Mutating a nanobody against a PemK/MazF family toxin

The target was a type II toxin-antitoxin system PemK/MazF family toxin from Megasphaera: MVEIGEILWLRMRFNNDPGTISKTKHPYVVIRKSELGFIEVGQLDSLQGKEYKVAFKSNHLVRCKGQSAITKDGYIQMDNCFMIDDYDELSKYSRGKLTDVLTKDIVSHYNEYQSNNEISENKTVYLPKEEVEALNDT

The starting nanobody, numbered sequentially like the target, was: EVKLVESGGGLVQPGGSLRLSCAASGFTTGPNNMGWYRQTPGKQRDLVADIRNRVVPVYGDSVKGRFTISRDNTKNTVYLQMNSLKPEDTAVYYCAAEVVTPGYTTYWGQGTQVTVSS

Computed backbone of the complex, before any changes:
Amino acid sequence: MVEIGEILWLRMRFNNDPGTISKTKHPYVVIRKSELGFIEVGQLDSLQGKEYKVAFKSNHLVRCKGQSAITKDGYIQMDNCFMIDDYDELSKYSRGKLTDVLTKDIVSHYNEYQSNNEISENKTVYLPKEEVEALNDT
Amino acid sequence: EVKLVESGGGLVQPGGSLRLSCAASGFTTGPNNMGWYRQTPGKQRDLVADIRNRVVPVYGDSVKGRFTISRDNTKNTVYLQMNSLKPEDTAVYYCAAEVVTPGYTTYWGQGTQVTVSS
Repeated sequence: MVEIGEILWLRMRFNNDPGTISKTKHPYVVIRKSELGFIEVGQLDSLQGKEYKVAFKSNHLVRCKGQSAITKDGYIQMDNCFMIDDYDELSKYSRGKLTDVLTKDIVSHYNEYQSNNEISENKTVYLPKEEVEALNDT
Repeated sequence: EVKLVESGGGLVQPGGSLRLSCAASGFTTGPNNMGWYRQTPGKQRDLVADIRNRVVPVYGDSVKGRFTISRDNTKNTVYLQMNSLKPEDTAVYYCAAEVVTPGYTTYWGQGTQVTVSS
């Protein structure tokens, strides 16, 4: 079972039908676990060459200082909704966990943004267990 | 005060159809997720169909192609059209709604019985 604040390294489908499949694995932070059997994750993008991105209210800056699980500064777009099935073997994709302090900040921003804003269909993605495994178990 | 009201359950013969409705009230901004889950005695609730983040329909494997979920966001009402019903579809069907504010909370209806029998 994965925990909130864990970083999963995954290939992901981005668009909802027809999807675009990422070519490489990217880090995704577990932000929310639903009682309805799915998790919501945020893609951690590199900040390199994109420093202007921190000016957007929809972006959450993630500094790597003090975080053993990441080596570079990044950001998470709060205006994306990535949902995947919550199943026990998800932990095999985990490569560490953010500190509780940073995790709480990310969760708070995500909840606030998602409560006040509708997420567009092309930024909303759901992957069932079978698809996660097909993309990631090679 | 959040309230979910289910309707449309009943007894039907194999191959028949039913349409379930769930009206949600008491939400300020409407639920992020709404859908249907079913339970038989002694088992956990299983996903039937859910519209996630207001836009993405998700179906359980055993109902794909037979059931269709739709949502009227202006009425905060979700519908489940159930076609080609089988005895294995017999269960209590629960409406669920998930709200991220205030707090992360899942609300459940009282359930409606669907019985598929000769």

All structures and outcomes described here are computed predictions that have not been verified by measurement.

Asn33Arg + Val56Pro caused a large loss in predicted engagement of the target. Binder Asn33 in CDR1 had grazed target Leu36 and Phe38, while Val56 in CDR2 had rested on target Thr124. The variant could not be placed reliably, so no new contacts explained the loss. The starting design remained the current lead.

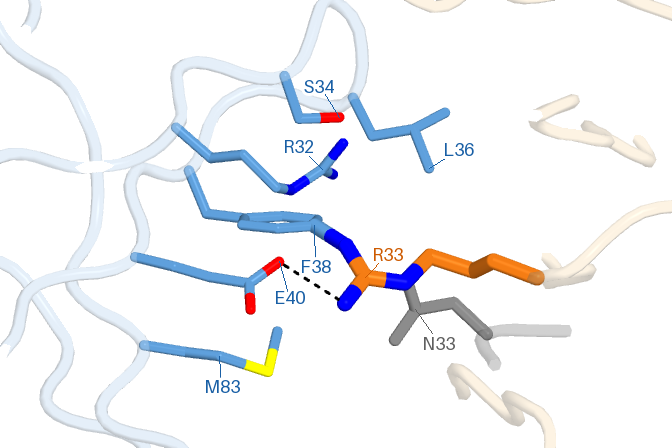
Asn33Arg near target Leu36, Phe38 and Met83, with the old side chain gray, the new one orange and target residues blue. Here and below, any dashes link polar atoms that lie close in one sampled model; only those that persist from model to model count as bonds in the text.

Arg52Tyr + Arg54Phe + Ala96Phe + Thr101Leu: a far worse binder, by prediction. In CDR2, Arg52 had lain against target Phe38 and Met83, and Arg54 against target Glu118; the two CDR3 residues had made only glancing contact. No dependable complex emerged, and the damage could not be assigned to one mutation.

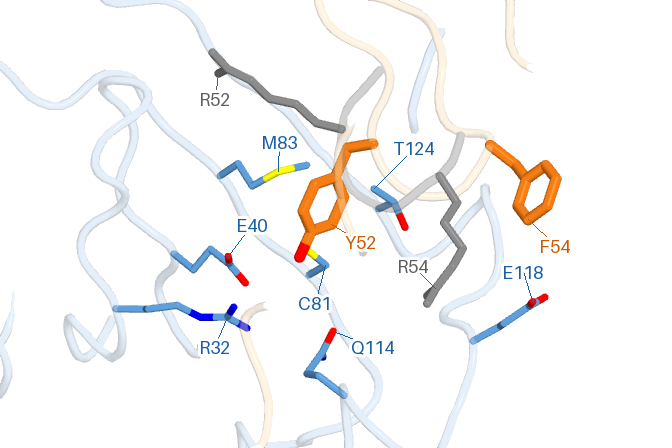
Arg52Tyr + Arg54Phe, laid onto the earlier design's pose, near target Glu40, Met83 and Glu118.

The Val100Asp + Tyr104Asn variant was predicted to bind less tightly than the current lead. In CDR3, Asp100 traded packing on the target's helical Asn111 and Ser115 for a salt bridge to target Arg32, but also approached the negative target Glu40. Asn104 lost the tyrosine's packing along target Arg32 to Ser34 and its hydrogen bond to that serine. Repulsion and lost packing may have outweighed the new bridge.

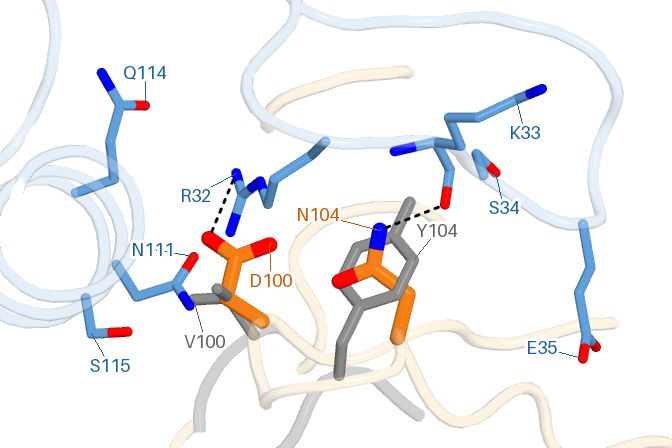
Val100Asp + Tyr104Asn near target Arg32, Ser34, Asn111 and Ser115.

The computed outcome of Gly30Ser + Pro57Leu + Val58Lys + Glu98Asp was an improvement in binding. In CDR2, Leu57 packed against target Met83 and Tyr126, where proline had made no lasting contact. Lys58 kept valine's packing on target Tyr126, adding a hydrogen bond to it and a salt bridge to target Asp85. Asp98 in CDR3 retained a hydrogen bond to target Ser34, and binder Ser30 found no steady partner. The CDR2 gains offered a plausible explanation, although the mutations came together and the pose shifted. This variant became the current lead.

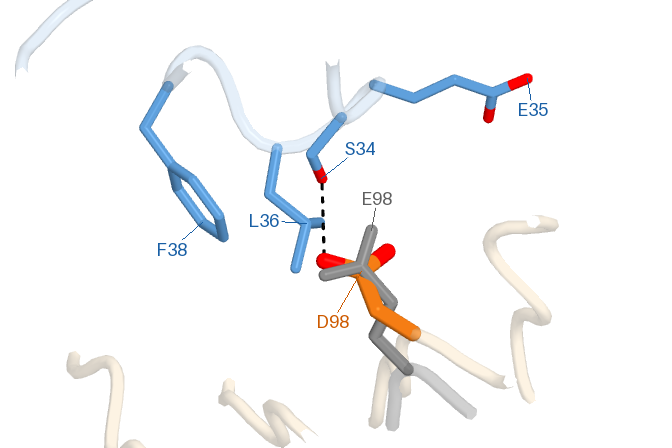
Glu98Asp near target Ser34, Glu35 and Leu36.

Thr29His + Asn33Ile + Val100Thr + Tyr104Asp: little change in predicted binding. His29 added a hydrogen bond to target Asn116, Ile33 spread across target Leu36, Phe38 and Met83, and Thr100 stayed on target Asn111. Asp104 gave up the tyrosine's packing on target Arg32 and hydrogen bond to target Glu40. Gains and losses perhaps cancelled, and the mutations were not kept.

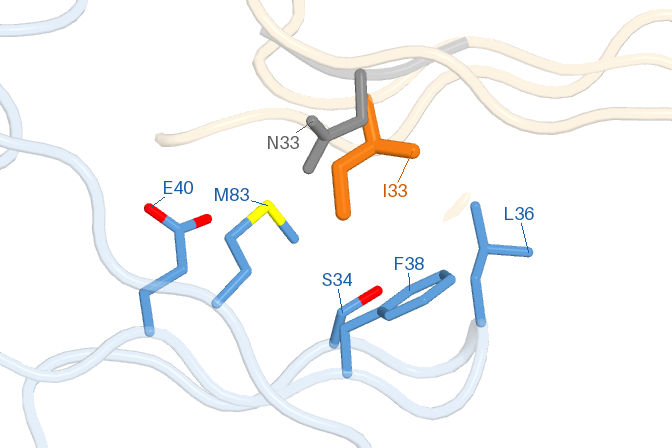
Asn33Ile near target Leu36, Phe38 and Met83.

The Asn33Val variant bound less tightly than the current lead in the model. Valine touched target Phe38 as asparagine had, while hydrogen bonds from binder Asn32 to target Arg32 and from binder Tyr37 to the target Leu36 backbone disappeared. This short hydrophobic side chain apparently reached no new surface to compensate.

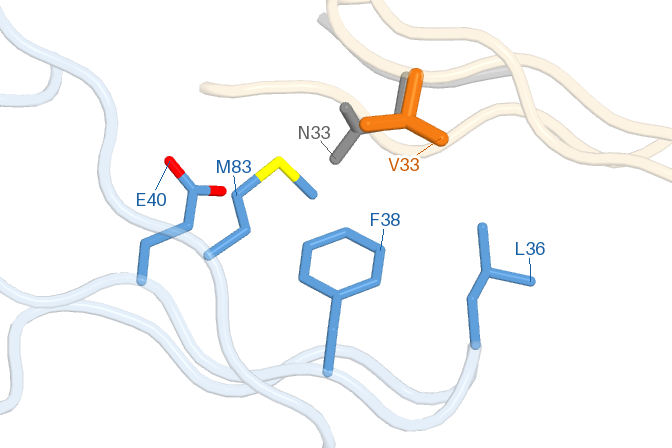
Asn33Val near target Leu36, Phe38 and Met83.

Leu57Val + Asp98Tyr + Tyr104Gln + Thr106Lys left predicted engagement about the same. Val57 still covered target Met83 and Tyr126 and also met target Phe38. In CDR3, Tyr98 lost the hydrogen bond to target Ser34 and Gln104 the one to target Glu40, while Lys106 formed a possibly offsetting salt bridge with target Glu35. The current lead stood.

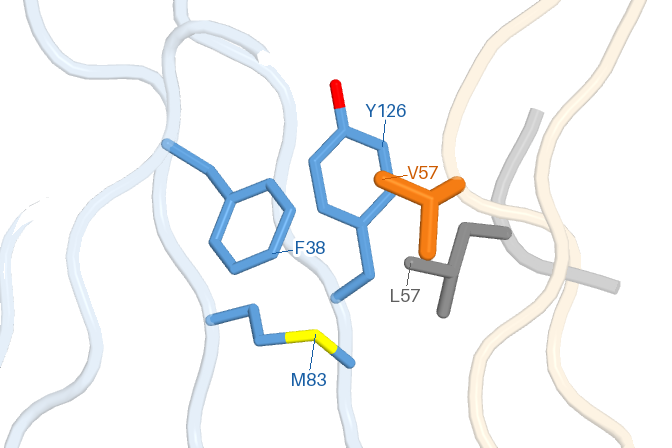
Leu57Val near target Phe38, Met83 and Tyr126.

Pro31Asn: a better binder, by prediction. The CDR1 proline had made no stable contact. Asparagine hydrogen-bonded to the backbone of target Gln114 and Asn117 and packed against target Gln114 and Ile119. Unlike proline, its amide can donate hydrogen bonds, which probably suited this stretch where a target helix gives way to a loop. The mutation was carried forward.

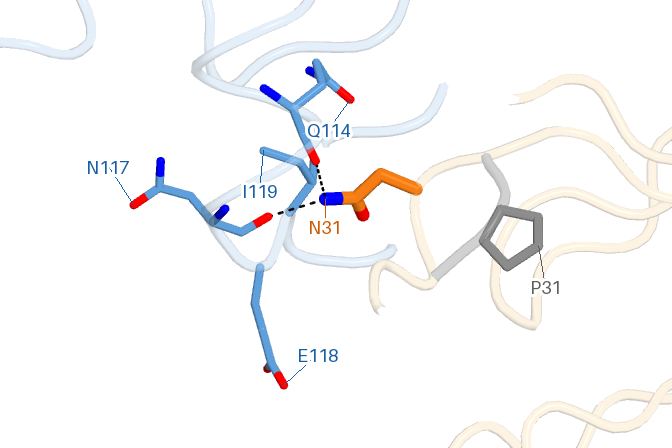
Pro31Asn, with the old binder laid onto the new pose, near target Gln114, Asn117 and Ile119.

The Lys58His variant was predicted to bind far less tightly than the current lead. Histidine still lay against target Tyr126 and hydrogen-bonded to it and to target Asp85, but lysine's salt bridge to that aspartate was gone. Histidine is shorter and mostly uncharged at neutral pH, suggesting that hydrogen bonds could not replace a well-placed positive charge.

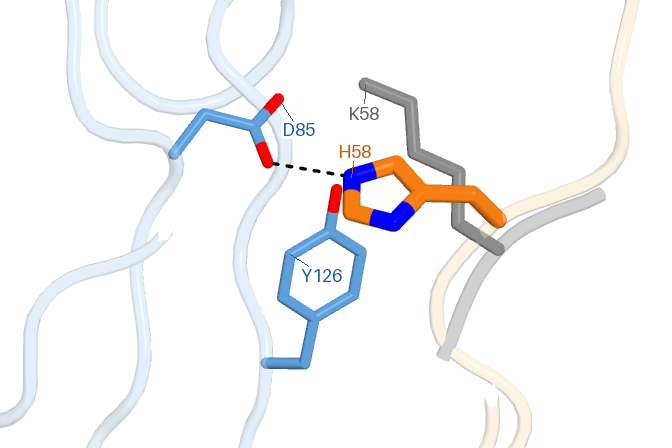
Lys58His near target Asp85 and Tyr126.

The modelled result of Asn33Met + Leu57Phe + Lys58His + Asp98Tyr was a large loss of binding. Met33 moved from target Met83 to target Leu36 and Phe38, and Phe57 kept leucine's partners. His58 again lacked the bridge to target Asp85, and Tyr98 the hydrogen bond to target Ser34. Given its effect alone, Lys58His may have been enough to explain this.

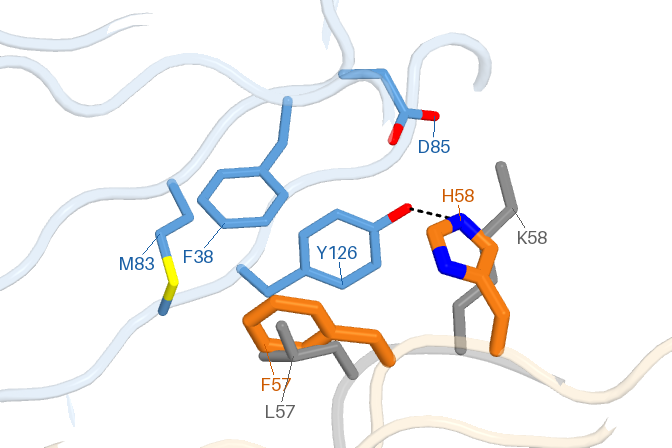
Leu57Phe + Lys58His near target Phe38, Met83, Asp85 and Tyr126.

Asn31Phe + Val55Lys + Asp98Ser + Thr106Val: a much weaker binder in the model. Lys55 and Val106 kept their predecessors' partners. Phe31 and Ser98, however, both disengaged, losing the hydrogen bonds to the target backbone at Gln114 and Asn117 and to target Ser34. Those polar attachments were the likelier cost.

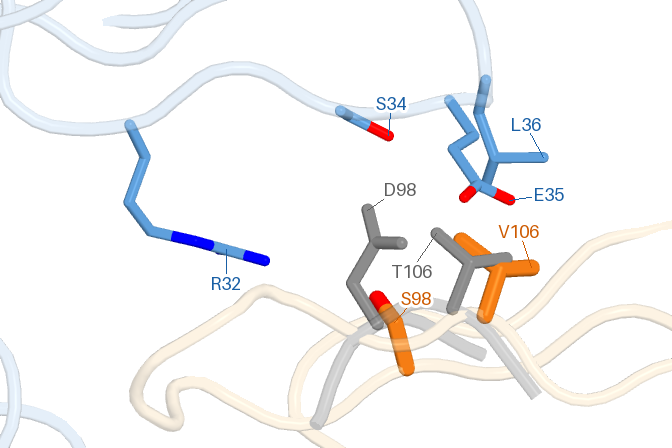
Asp98Ser + Thr106Val near target Ser34, Glu35 and Leu36.

The Asn31Pro + Leu57Arg + Lys58Ile + Asp98Glu variant was expected to bind far more weakly than the current lead. The pose shifted, and although Glu98 held on to target Ser34, Pro31 lost the backbone hydrogen bonds and Ile58 the salt bridge. Arg57 left target Phe38, Met83 and Tyr126, a largely nonpolar patch that probably suited a charge poorly.

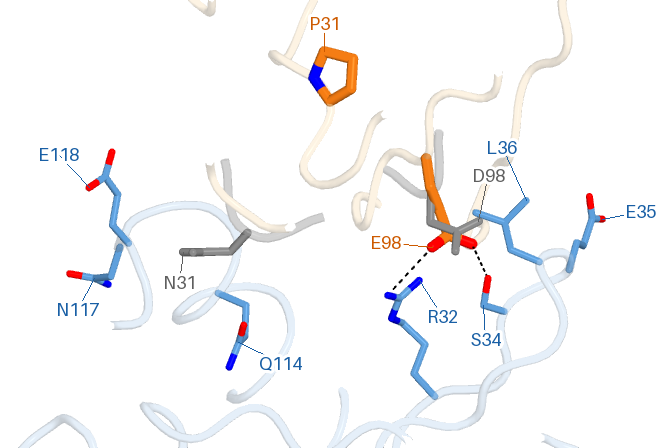
Asn31Pro + Asp98Glu near target Ser34, Leu36, Gln114 and Asn117.

Asn33Leu + Arg54Gly improved predicted engagement of the target. Where Asn33 had packed only against target Met83, Leu33 also covered target Leu36 and Phe38. Gly54 surrendered a salt bridge to target Glu121, but neighbouring binder Asn53 gained a hydrogen bond to target Thr124. Broader hydrophobic contact, a more flexible CDR2 or both may have helped. Both mutations entered the current lead.

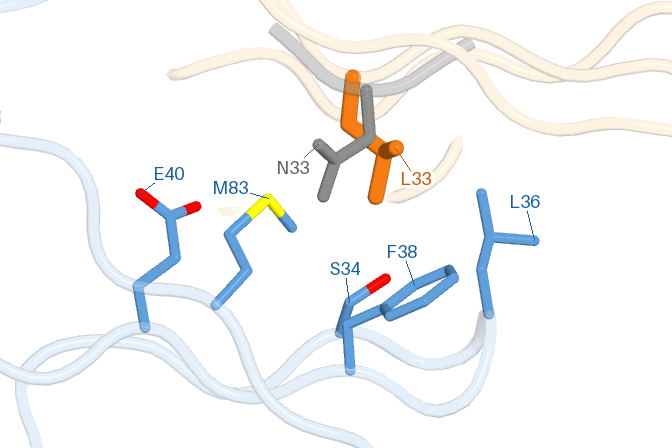
Asn33Leu near target Leu36, Phe38 and Met83.

Asn31Arg + Asn53His: a far worse binder, as computed. Arg31 kept a hydrogen bond to the target Ser115 backbone and added a salt bridge to target Glu118. His53 hydrogen-bonded to target Gln114 instead of target Thr124, and binder Leu33 slipped off target Met83. With gains as well as losses, the contacts did not clearly explain so large a drop.

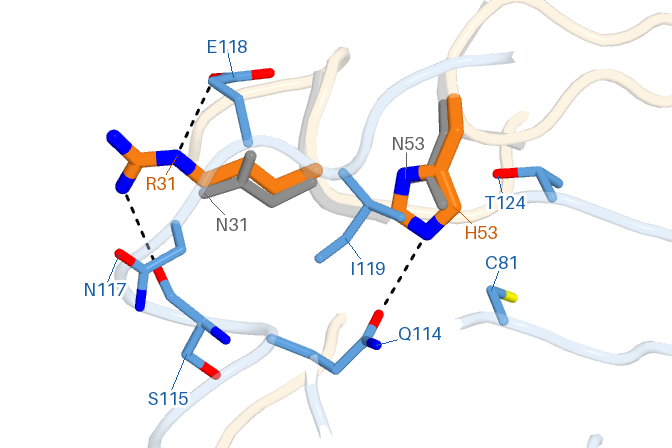
Asn31Arg + Asn53His near target Gln114, Ser115, Glu118 and Thr124.

The Asn53Leu + Tyr104Asp variant was predicted to bind much less tightly than the current lead. Leu53 stayed against target Ile119, but its side chain could not hydrogen-bond to target Thr124. Asp104 bridged to target Arg32 while losing the tyrosine's contacts with target Lys33 and Glu40. Again, a new salt bridge seemed insufficient compensation.

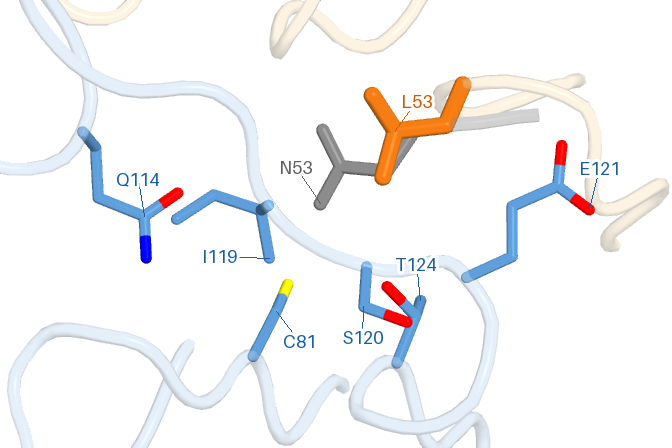
Asn53Leu near target Ile119, Glu121 and Thr124.

The computed outcome of Lys58Val + Asp98Glu was a large loss of binding. Glu98 kept the hydrogen bond to target Ser34 and even added a salt bridge to target Arg32. Val58 merely brushed target Phe38 and Tyr126 and had no charge for target Asp85, which was the more probable cause in light of Lys58His.

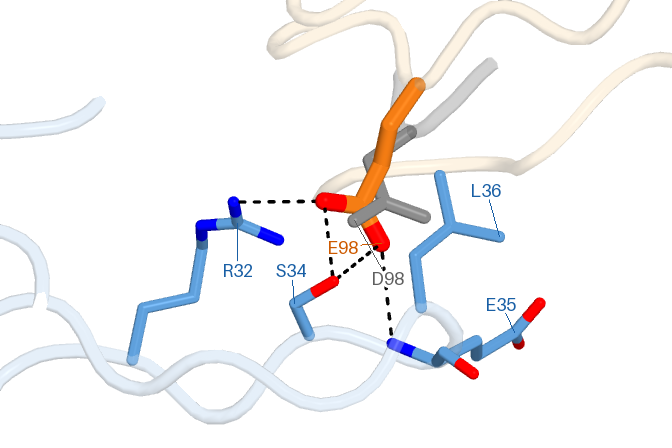
Asp98Glu near target Arg32, Ser34 and Glu35.

Asp50Met: a worse binder, by prediction. Both side chains lay against target Phe38 from CDR2, so the direct contacts did not explain the result. Adding hydrophobicity beside an aromatic residue was no guarantee of a gain.

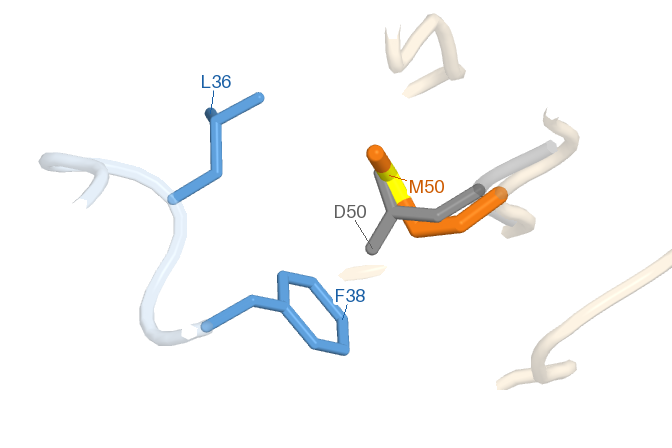
Asp50Met near target Leu36 and Phe38.

The Arg52Asn + Asp98Trp variant bound far less tightly than the current lead in the model. Despite sitting near the positive target Arg32, binder Arg52 had made a salt bridge to target Glu40, a hydrogen bond to target Gln114 and packing contacts with target Cys81 and Met83. The shorter Asn52 kept only the methionine contact. Trp98 lay along target Arg32 to Ser34 without aspartate's hydrogen bond. Either loss could have contributed.

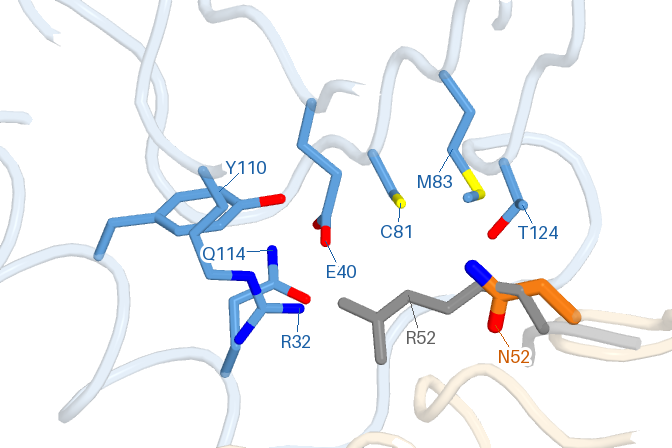
Arg52Asn near target Glu40, Cys81, Met83 and Gln114.

The best design carried Gly30Ser + Pro31Asn + Asn33Leu + Arg54Gly + Pro57Leu + Val58Lys + Glu98Asp. It had a confidently modelled interface and was predicted to bind far better than the starting nanobody: EVKLVESGGGLVQPGGSLRLSCAASGFTTSNNLMGWYRQTPGKQRDLVADIRNGVVLKYGDSVKGRFTISRDNTKNTVYLQMNSLKPEDTAVYYCAADVVTPGYTTYWGQGTQVTVSS

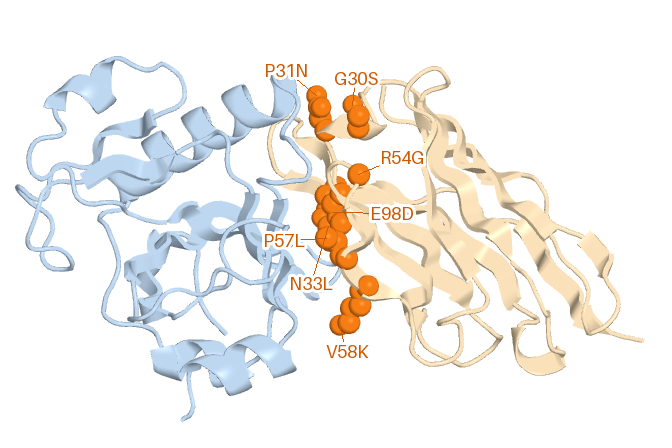
The final complex, with the target pale blue, the binder pale orange and side chains that differ from the start as orange spheres.

Overall, the predictions favored a binder that covered the target's hydrophobic Leu36, Phe38, Met83 and Tyr126. Leucines at binder positions 33 and 57 did this, with framework Tyr37 and Trp108 also resting on target Leu36. Around that patch, the best-supported choices, each isolated by a single mutation, were a positive lysine at binder position 58 for target Asp85 and a hydrogen-bonding asparagine at 31 for the target backbone around Gln114 to Asn117. Combined mutations gave more tentative support to binder Arg52 for target Glu40, binder Asn53 for target Thr124, binder Asp98 for target Ser34, and binder Tyr104 against target Arg32 and Lys33.

The predictions disfavored removing the charge at binder position 58, or placing proline at 31, valine at 33 or methionine at 50. Phenylalanine at 31 and arginine at 57 lost touch with the target in variants that fared poorly. New salt bridges to target Arg32 or Glu118 did not rescue variants that gave up established contacts.